The binder covers a patch of dTDP-4-dehydrorhamnose 3,5-epimerase from Bacteroidota that is built mostly from strands and loops, with a little helix at one edge. Aromatic and aliphatic side chains offer surfaces to pack against, and among them lie polar groups, several of them acidic.

Target sequence: MPYIETPLTGLWVFEPRIFEDERGYFYESFNMRQFQTETGIDRPFVQDNISFSQFGVLRGFHFQYEPAAQAKLVSSYQGAVWDVVVDLRPQSPTFGQSFQILISAENKKQLYVPRGFAHSFVVISPEGALFGYKCDNFYAPQYESGIRYDDPDLQIDWQVEESALIVSDKDKLLPSFAEVKEHLAQAL

The starting design is a minibinder of 67 residues: MKDQETLVKMFREFAEKYNLELEVKKEGNKTYVDLNTPEGIKRFILNDEKKTIREFVKLYRKYQKKQ

Computed backbone of the complex, before any changes:
């Protein structure tokens, strides 16, 4: 069962089927028919992004507000990340809850992050991480926002001590969860 | 399974970077990494994923600070 829904509705973990022999391996990293059949989601992905980040780099939490909200299907092609998401859907019974997962080149797990979630990761592998994701909507900087990684209400356990984290100045200045809640309430 | 392979790879990368010897052992249901450090052999139990990640990061950070 390659796509398994988490307790956060619409958040899916993918474990691909791997075909291995003495030459190496093969797997379908994305098959749209399988995705649609197993998840019921029929929106296409329209943009693919790749980043490389060194050990200890934390990126996020990032999201885009409506009407530019993005769903993402995230993977690691080299190294390992501790991936963390937060449900920001105002009407969700799991609003404000987080989900955490190890994503690596070895486990080949992917996470489908629906629209209305904030996404982040921290690189835990010494070699760094080659991280990739598909988006179902385009980058729209005027709708871009986030939640700071050290938010006092979310209290995320990153598995990485604070002194080891490498966070950009931009990400250090992201709003608090309380500020995002206020903004979402005004949009309703 | 594959999460343990991730953890083993992380330890191998660390050991290789700092010229440390490493041994992976399986005993019953448990998988261990024994890392030969100047302070002696340190053992990690890979079955506890979160604890192992936290301990690994702390160790790796300690070696980075010596650079």
């Amino acid at each position: 069962m390659p796509y398994i829904e988490t307790p956060l509705t619409g958040l899916w973990v993918f474990e691909p089927r791997i075909f291995e022999d003495e030459r190496g391996y093969f797997y379908e990293s994305f098959n749209m028919r399988q995705f649609q059949t197993e998840t019921g989601i029929d929106r296409p992905f329209v943009q693919d992004n790749i980043s490389f980040s060194q050990f200890g780099v934390l990126r996020g939490f990032h999201f885009q507000y409506e009407p530019a909200a993005q769903a993402k299907l995230v993977s690691s092609y080299q190294g390992a990340v501790w991936d963390v998401v937060v449900d920001l859907r105002p009407q969700s019974p799991t609003f404000g809850q987080s989900f955490q997962i190890l994503i690596s080149a070895e486990n080949k797990k992917q996470l489908y992050v629906p629209r209305g979630f904030a996404h982040s990761f921290v690189v835990i592998s010494p070699e760094g991480a080659l991280f990739g994701y598909k988006c179902d909507n385009f980058y729209a900087p005027q709708y871009e926002s986030g939640i700071r990684y050290d938010d006092p209400d979310l209290q995320i356990d990153w598995q990485v001590e604070e002194s080891a984290l490498i966070v950009s100045d931009k990400d250090k200045l992201l709003p608090s969860f309380a500020e995002v809640k206020e903004h979402l309430a005004q949009a309703l | 399974m594959k999460d343990q392979e991730t953890l083993v790879k992380m330890f191998r990368e660390f050991a290789e970077k700092y010229n440390l010897e490493l041994e992976v052992k399986k005993e019953g249901n448990k998988t261990y990494v024994d890392l030969n450090t100047p302070e002696g052999i340190k053992r990690f139990i890979l079955n506890d994923e979160k604890k192992t990640i936290r301990e690994f990061v702390k160790l790796y950070r300690k070696y980075q600070k010596k650079q």

All structures and outcomes here are model predictions, and none has been tested in an experiment.

Two binder helices meet the target. The first runs past target residues Leu102, Glu106, Asn107 and Pro126, while the second also reaches Phe55, Trp82 and Gln159. Each variant makes one mutation in the working design, meaning the best design so far, and is compared with it.

## Variant 1: Asn29 to Asp

Problem: If Asn29 to Asp is the only difference from the starting design, does binding stay the same?

Solution: Yes, predicted binding is about the same. This binder loop position makes no steady target contact with either side chain, so the new charge has no evident partner. Asn29 stays.

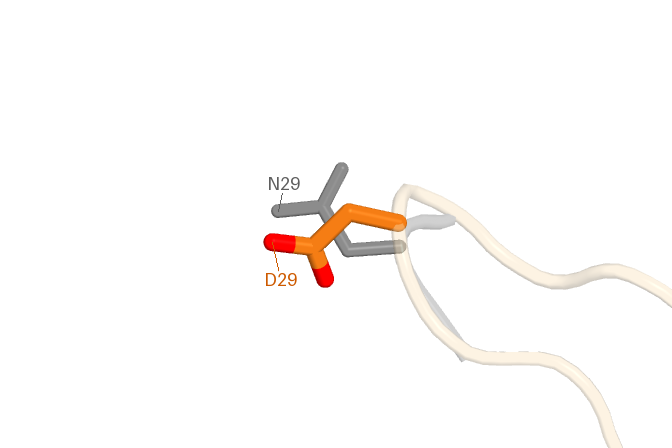
Asn29 to Asp, with the old side chain in gray and the new in orange; target residues, blue in these close-ups, are too distant to appear here. Dashes in these pictures mark polar contacts in a single prediction; some don't hold up in repeat predictions, and the text doesn't count them.

## Variant 2: Lys17 to Arg

Problem: How does binding shift if the binder takes on Lys17 to Arg?

Solution: It is expected to shift little, if at all. Position 17 belongs to the binder's first helix, but neither positive side chain steadily engages the target. The working design keeps lysine.

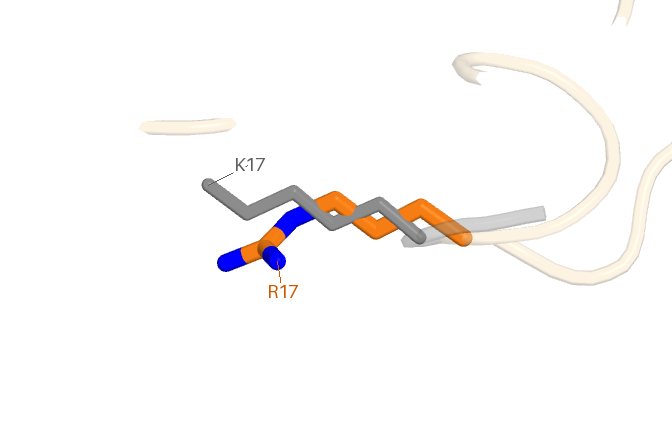
Lys17 to Arg, with no target residue near enough to draw.

## Variant 3: Phe14 to Tyr

Problem: Before Phe14 to Tyr goes on an order sheet, does it hurt binding?

Solution: Yes, predicted binding suffers. Neither ring makes steady target contact from this first-helix position, yet binder Met10 loses its packing against target Ser125 and Pro126, and binder Glu13 loses its packing against target Glu127. The added hydroxyl may disturb how the helix sits against that loop. Phe14 stays.

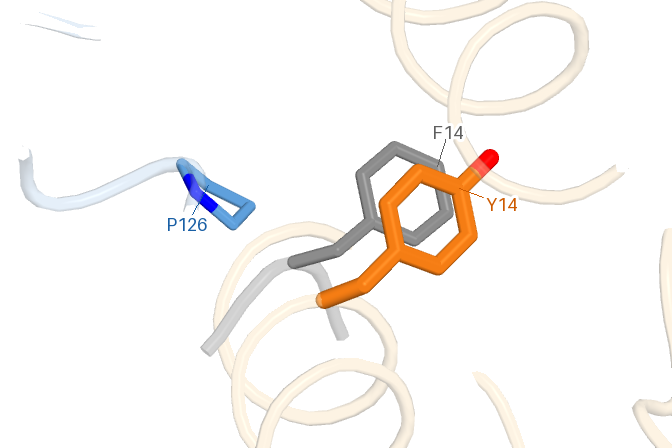
Phe14 to Tyr, shown with target Pro126.

## Variant 4: Gln64 to Trp

Problem: What does Gln64 to Trp do to predicted binding?

Solution: Decline. Gln64, late in the binder's second helix, grazes target Phe55, whereas tryptophan finds no lasting contact. Binder Lys9 also loses its salt bridge to target Glu127, and binder Met10 loses contact with target Ser125 and Pro126. The bulky ring seems to unsettle the interface without adding to it, and is dropped.

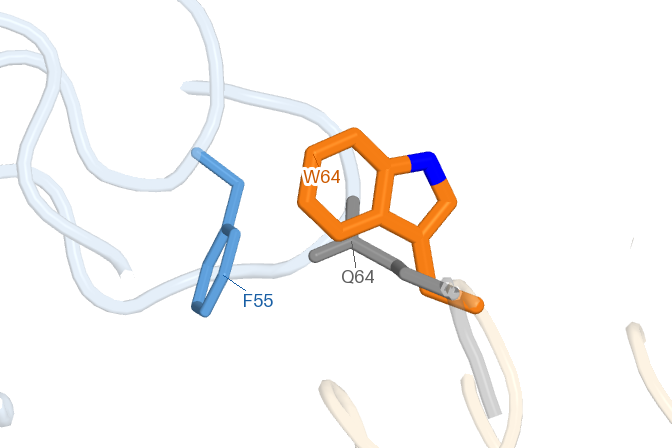
Gln64 to Trp, shown with target Phe55.

## Variant 5: Ile53 to Tyr

Problem: With Ile53 to Tyr as the only change, does binding remain the same?

Solution: No, it is predicted to fall sharply. From the binder's second helix, Ile53 nestles against target Trp82, Ile124 and Gln159. With tyrosine, the model cannot settle on a reliable pose. A plausible reading is that this spot suits a compact, branched hydrocarbon and cannot accommodate a long ring with a polar tip. Ile53 stays.

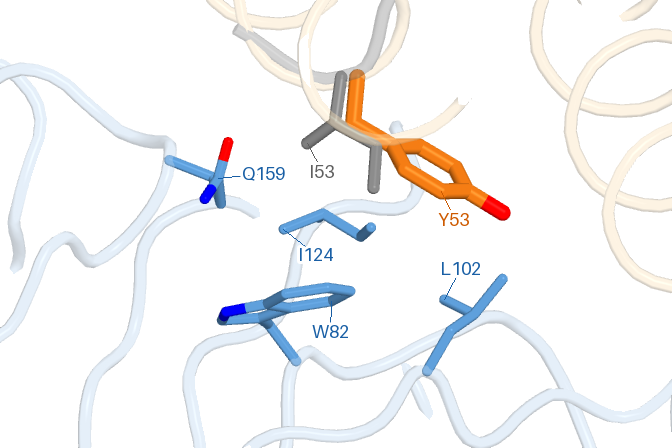
Ile53 to Tyr, with target Trp82, Leu102, Ile124 and Gln159.

## Variant 6: Val57 to Tyr

Problem: What happens to binding if the binder takes on Val57 to Tyr?

Solution: It likely weakens, by the model's account. Val57, on the second helix, rests against target Phe55 and Val160. Tyrosine keeps both, adds target Ile124 and Ala164, and hydrogen bonds to the target backbone at Gly56 and Val123. Binder Thr6 also gains a hydrogen bond to target Glu106.

However, binder Lys9 and Met10 lose packing against target Glu106 and Ser125 respectively, and binder Arg61 loses its bond to the backbone of target Ser163. Fitting the ring may cost more elsewhere than it earns locally, so valine stays.

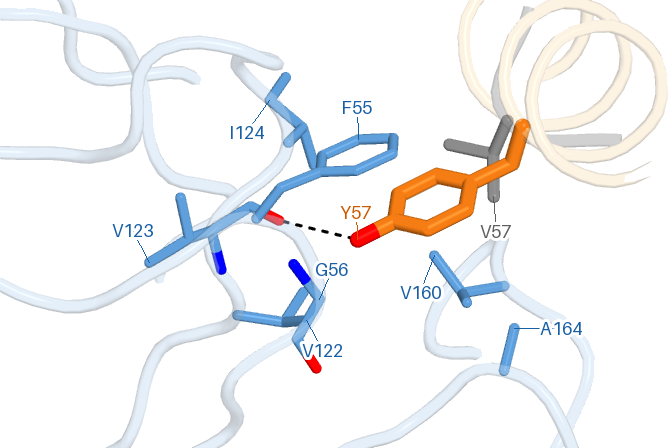
Val57 to Tyr, with target residues including Phe55, Gly56, Val123, Ile124, Val160 and Ala164.

## Variant 7: Glu49 to Gln

Problem: Suppose Glu49 to Gln is up for ordering: does it hurt binding?

Solution: No, it is actually predicted to help. Both side chains lie against target Leu102 from the second helix, and binder Thr6 gains a hydrogen bond to target Glu106. Glutamine keeps glutamate's shape without its charge, which may be easier to accommodate beside a hydrophobic leucine on a rather acidic surface. Gln49 enters the working design.

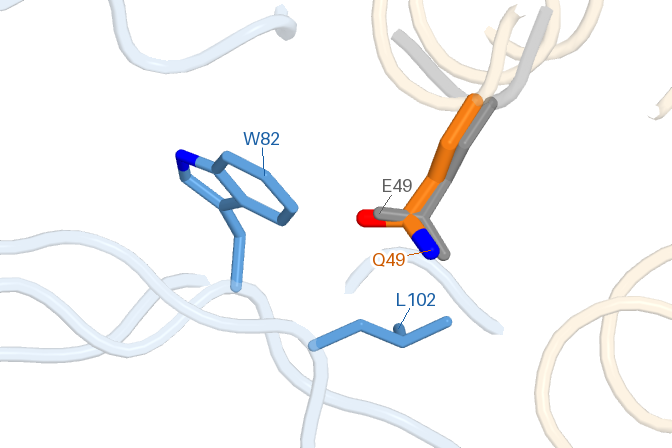
Glu49 to Gln, with target Trp82 and Leu102.

## Variant 8: Lys2 to Gly

Problem: Which verdict describes the predicted effect of Lys2 to Gly on binding?

Solution: Improvement. In the working design, Lys2 at the start of the first helix forms a salt bridge with target Glu20 and leans on target Asn107. Glycine only brushes target Glu106 and Asn107, and binder Thr6 loses its new bond to Glu106. These contact losses do not explain the gain. Gly2 is carried forward alongside Gln49.

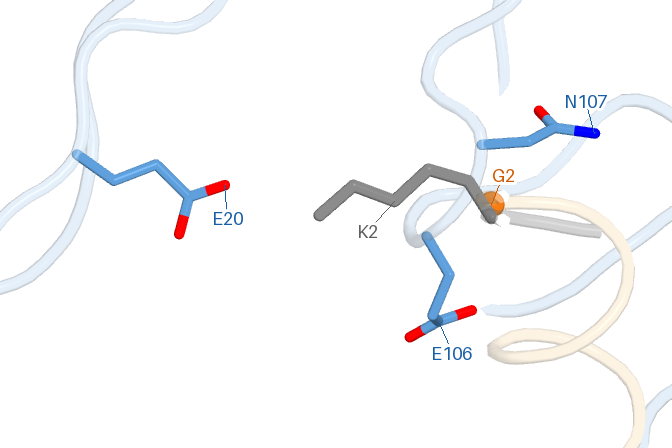
Lys2 to Gly, with target Glu20, Glu106 and Asn107.

## Variant 9: Arg54 to Lys

Problem: If only Arg54 to Lys separates a variant from the working design, is binding the same?

Solution: Yes, modelled binding is about equal. Either side chain reaches from the second helix to form a salt bridge with target Asp157, and lysine also lies against target Gln159. Both positive groups appear to serve. Arg54 is retained.

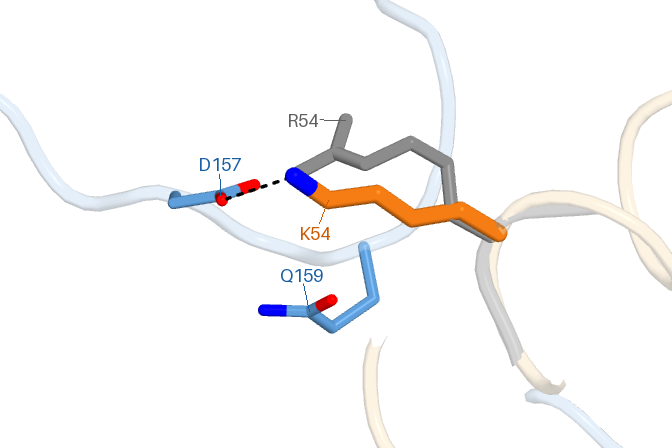
Arg54 to Lys, with target Asp157 and Gln159.

## Variant 10: Tyr60 to Trp

Problem: How does binding respond to Tyr60 to Trp?

Solution: It is expected to weaken. Both rings contact target Phe55 and Pro126 from the second helix. With tryptophan, though, binder Met10 and Glu13 lose their packing along the target loop from Ser125 to Glu127. The larger ring may crowd the first helix away from that loop. Tyr60 stays.

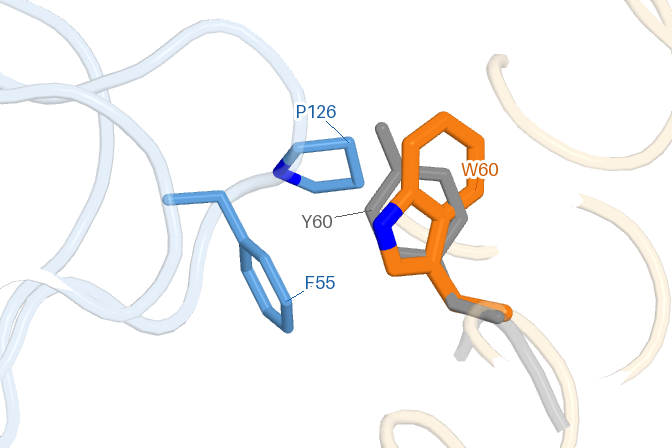
Tyr60 to Trp, with target Phe55 and Pro126.

## Variant 11: Asp3 to Trp

Problem: Before anyone orders Asp3 to Trp, does it harm binding?

Solution: Yes, predicted binding suffers badly. Asp3, on the first helix, touches target Leu102, hydrogen bonds to target Asn107 and forms a salt bridge with target Lys109. The tryptophan variant has no dependable modelled placement. Losing a small acid matched to two polar partners is a likely cause, though the added bulk may also matter. Asp3 stays.

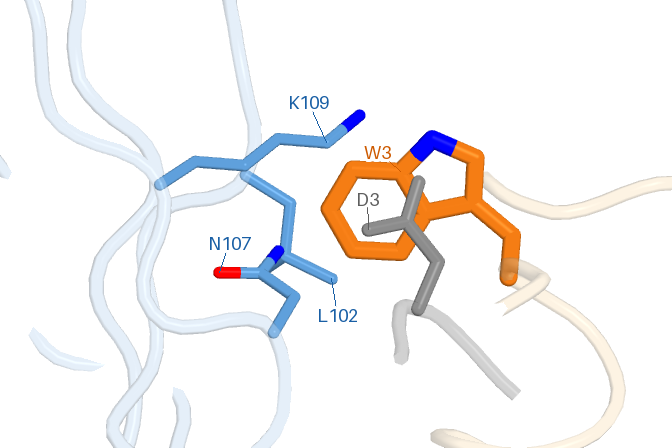
Asp3 to Trp, with target Leu102, Asn107 and Lys109.

## Variant 12: Glu39 to Asp

Problem: What is the predicted consequence of Glu39 to Asp for binding?

Solution: None. Neither acid holds a target contact from this binder loop. Binder Arg54 picks up packing against target Gln159, without appreciable benefit, and Glu39 remains.

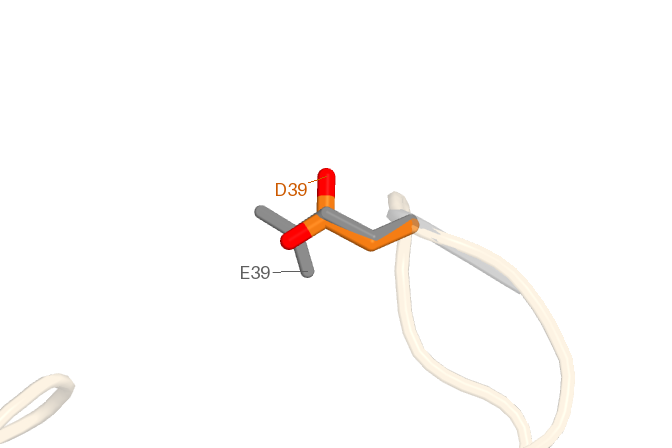
Glu39 to Asp, with no target residue within drawing range.

## Variant 13: Phe56 to Tyr

Problem: If Phe56 to Tyr is the sole mutation, does binding hold steady?

Solution: No, computed binding decreases. Either ring meets target Pro126 from the second helix, but with tyrosine, binder Met10 and Glu13 lose their packing along target Ser125 to Glu127. As at binder position 14, one extra hydroxyl seems enough to disturb the fit around this loop. Phe56 stays.

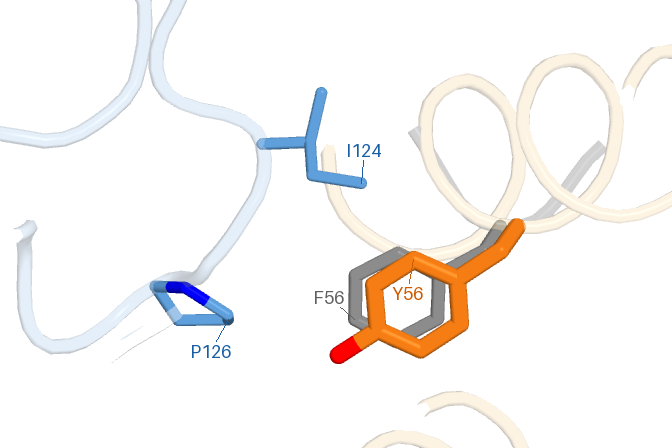
Phe56 to Tyr, with target Ile124 and Pro126.

## Variant 14: Val57 to Thr

Problem: How does binding shift when the binder takes on Val57 to Thr?

Solution: It is predicted to strengthen. Threonine preserves valine's contacts with target Phe55 and Val160, adds target Ile124, and hydrogen bonds to the backbone of target Gln159. Being nearly valine's size, it probably gains this bond without the disruption that tyrosine brings to the same second-helix position. Thr57 joins the working design.

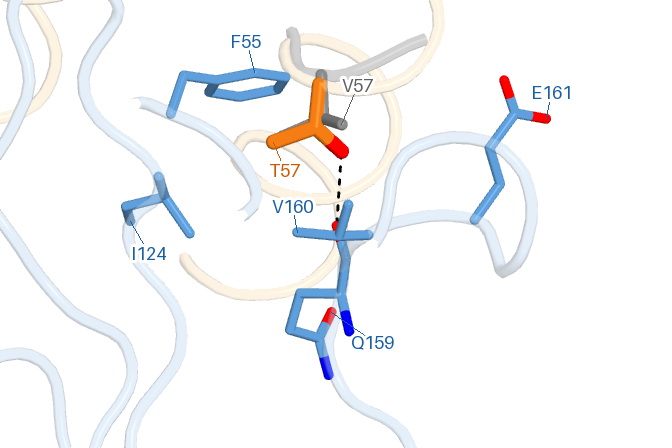
Val57 to Thr, with target Phe55, Ile124, Gln159, Val160 and Glu161.

## Variant 15: Tyr60 to Phe

Problem: If Tyr60 to Phe goes on the order sheet, does binding suffer?

Solution: No, the prediction is essentially neutral. Phenylalanine keeps the second helix in contact with target Phe55 and Pro126. Together with the tryptophan result, this suggests that a six-membered ring fits and its hydroxyl is dispensable. Tyr60 is retained.

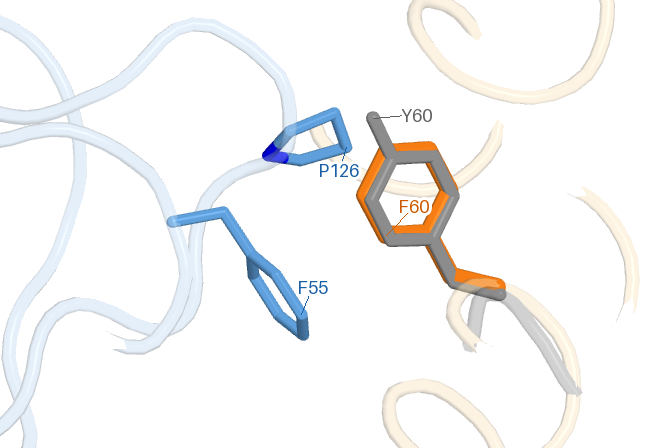
Tyr60 to Phe, with target Phe55 and Pro126.

## Variant 16: Lys17 to Arg

Problem: What effect is Lys17 to Arg predicted to have on binding in the present working design?

Solution: None. Even with three mutations adopted since the earlier comparison, neither side chain at this first-helix position steadily contacts the target. Lys17 stays.

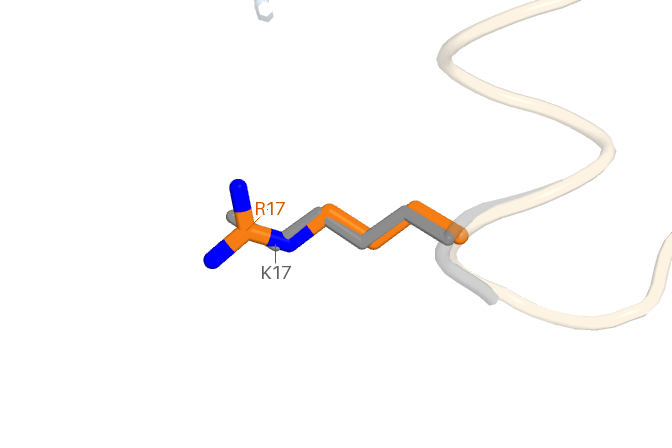
Lys17 to Arg, with no target residue close enough to show.

## Variant 17: Asn29 to Asp

Problem: If Asn29 to Asp is the only difference from the present working design, does binding remain the same?

Solution: Yes, it is computed to be much the same. Amide or acid, this binder loop residue still has no lasting target contact, and Asn29 is kept.

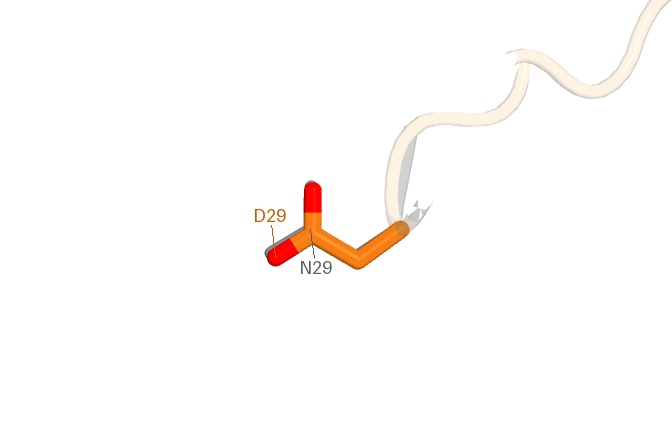
Asn29 to Asp, with no target residue near enough to appear.

## The final design and what the target favors

The best design overall combines Lys2 to Gly, Glu49 to Gln and Val57 to Thr. It is predicted to bind far better than the starting design, and its interface is modelled with confidence.

Final sequence: MGDQETLVKMFREFAEKYNLELEVKKEGNKTYVDLNTPEGIKRFILNDQKKTIREFTKLYRKYQKKQ

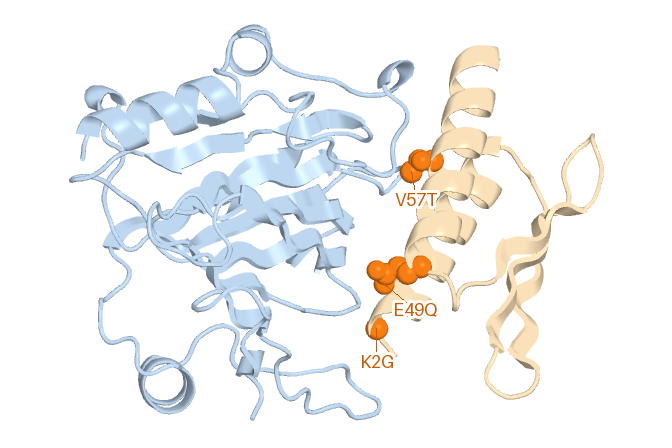
The final complex, with the target in pale blue, the binder in pale orange and the side chains that differ from the start as orange spheres.

On the binder's first helix, the predictions favor a small acid at position 3, paired with target Asn107 and Lys109. Binder Thr6 hydrogen bonds to target Ser104, binder Lys9 pairs with target Glu106, and binder Met10 covers target Ile124 to Pro126, although no variant tests these three directly. Glycine is preferred to lysine at position 2, for reasons the contacts leave open.

On the second helix, the predictions favor a neutral amide at 49 beside target Leu102, a branched hydrophobic residue at 53 against target Trp82 and Ile124, and threonine at 57 for packing plus a backbone hydrogen bond. Either arginine or lysine at 54 pairs with target Asp157. Phenylalanine suits 56 against target Pro126, and tyrosine or phenylalanine suits 60 against target Phe55 and Pro126.

What the predictions discourage is added aromatic bulk: tryptophan at binder positions 3, 60 or 64, and tyrosine at 14, 53, 56 or 57, with the largest penalties at 3 and 53. The other five all cost binder Met10 some of its packing, which suggests that this target wants side chains sized to leave both helices seated around its Pro126 loop.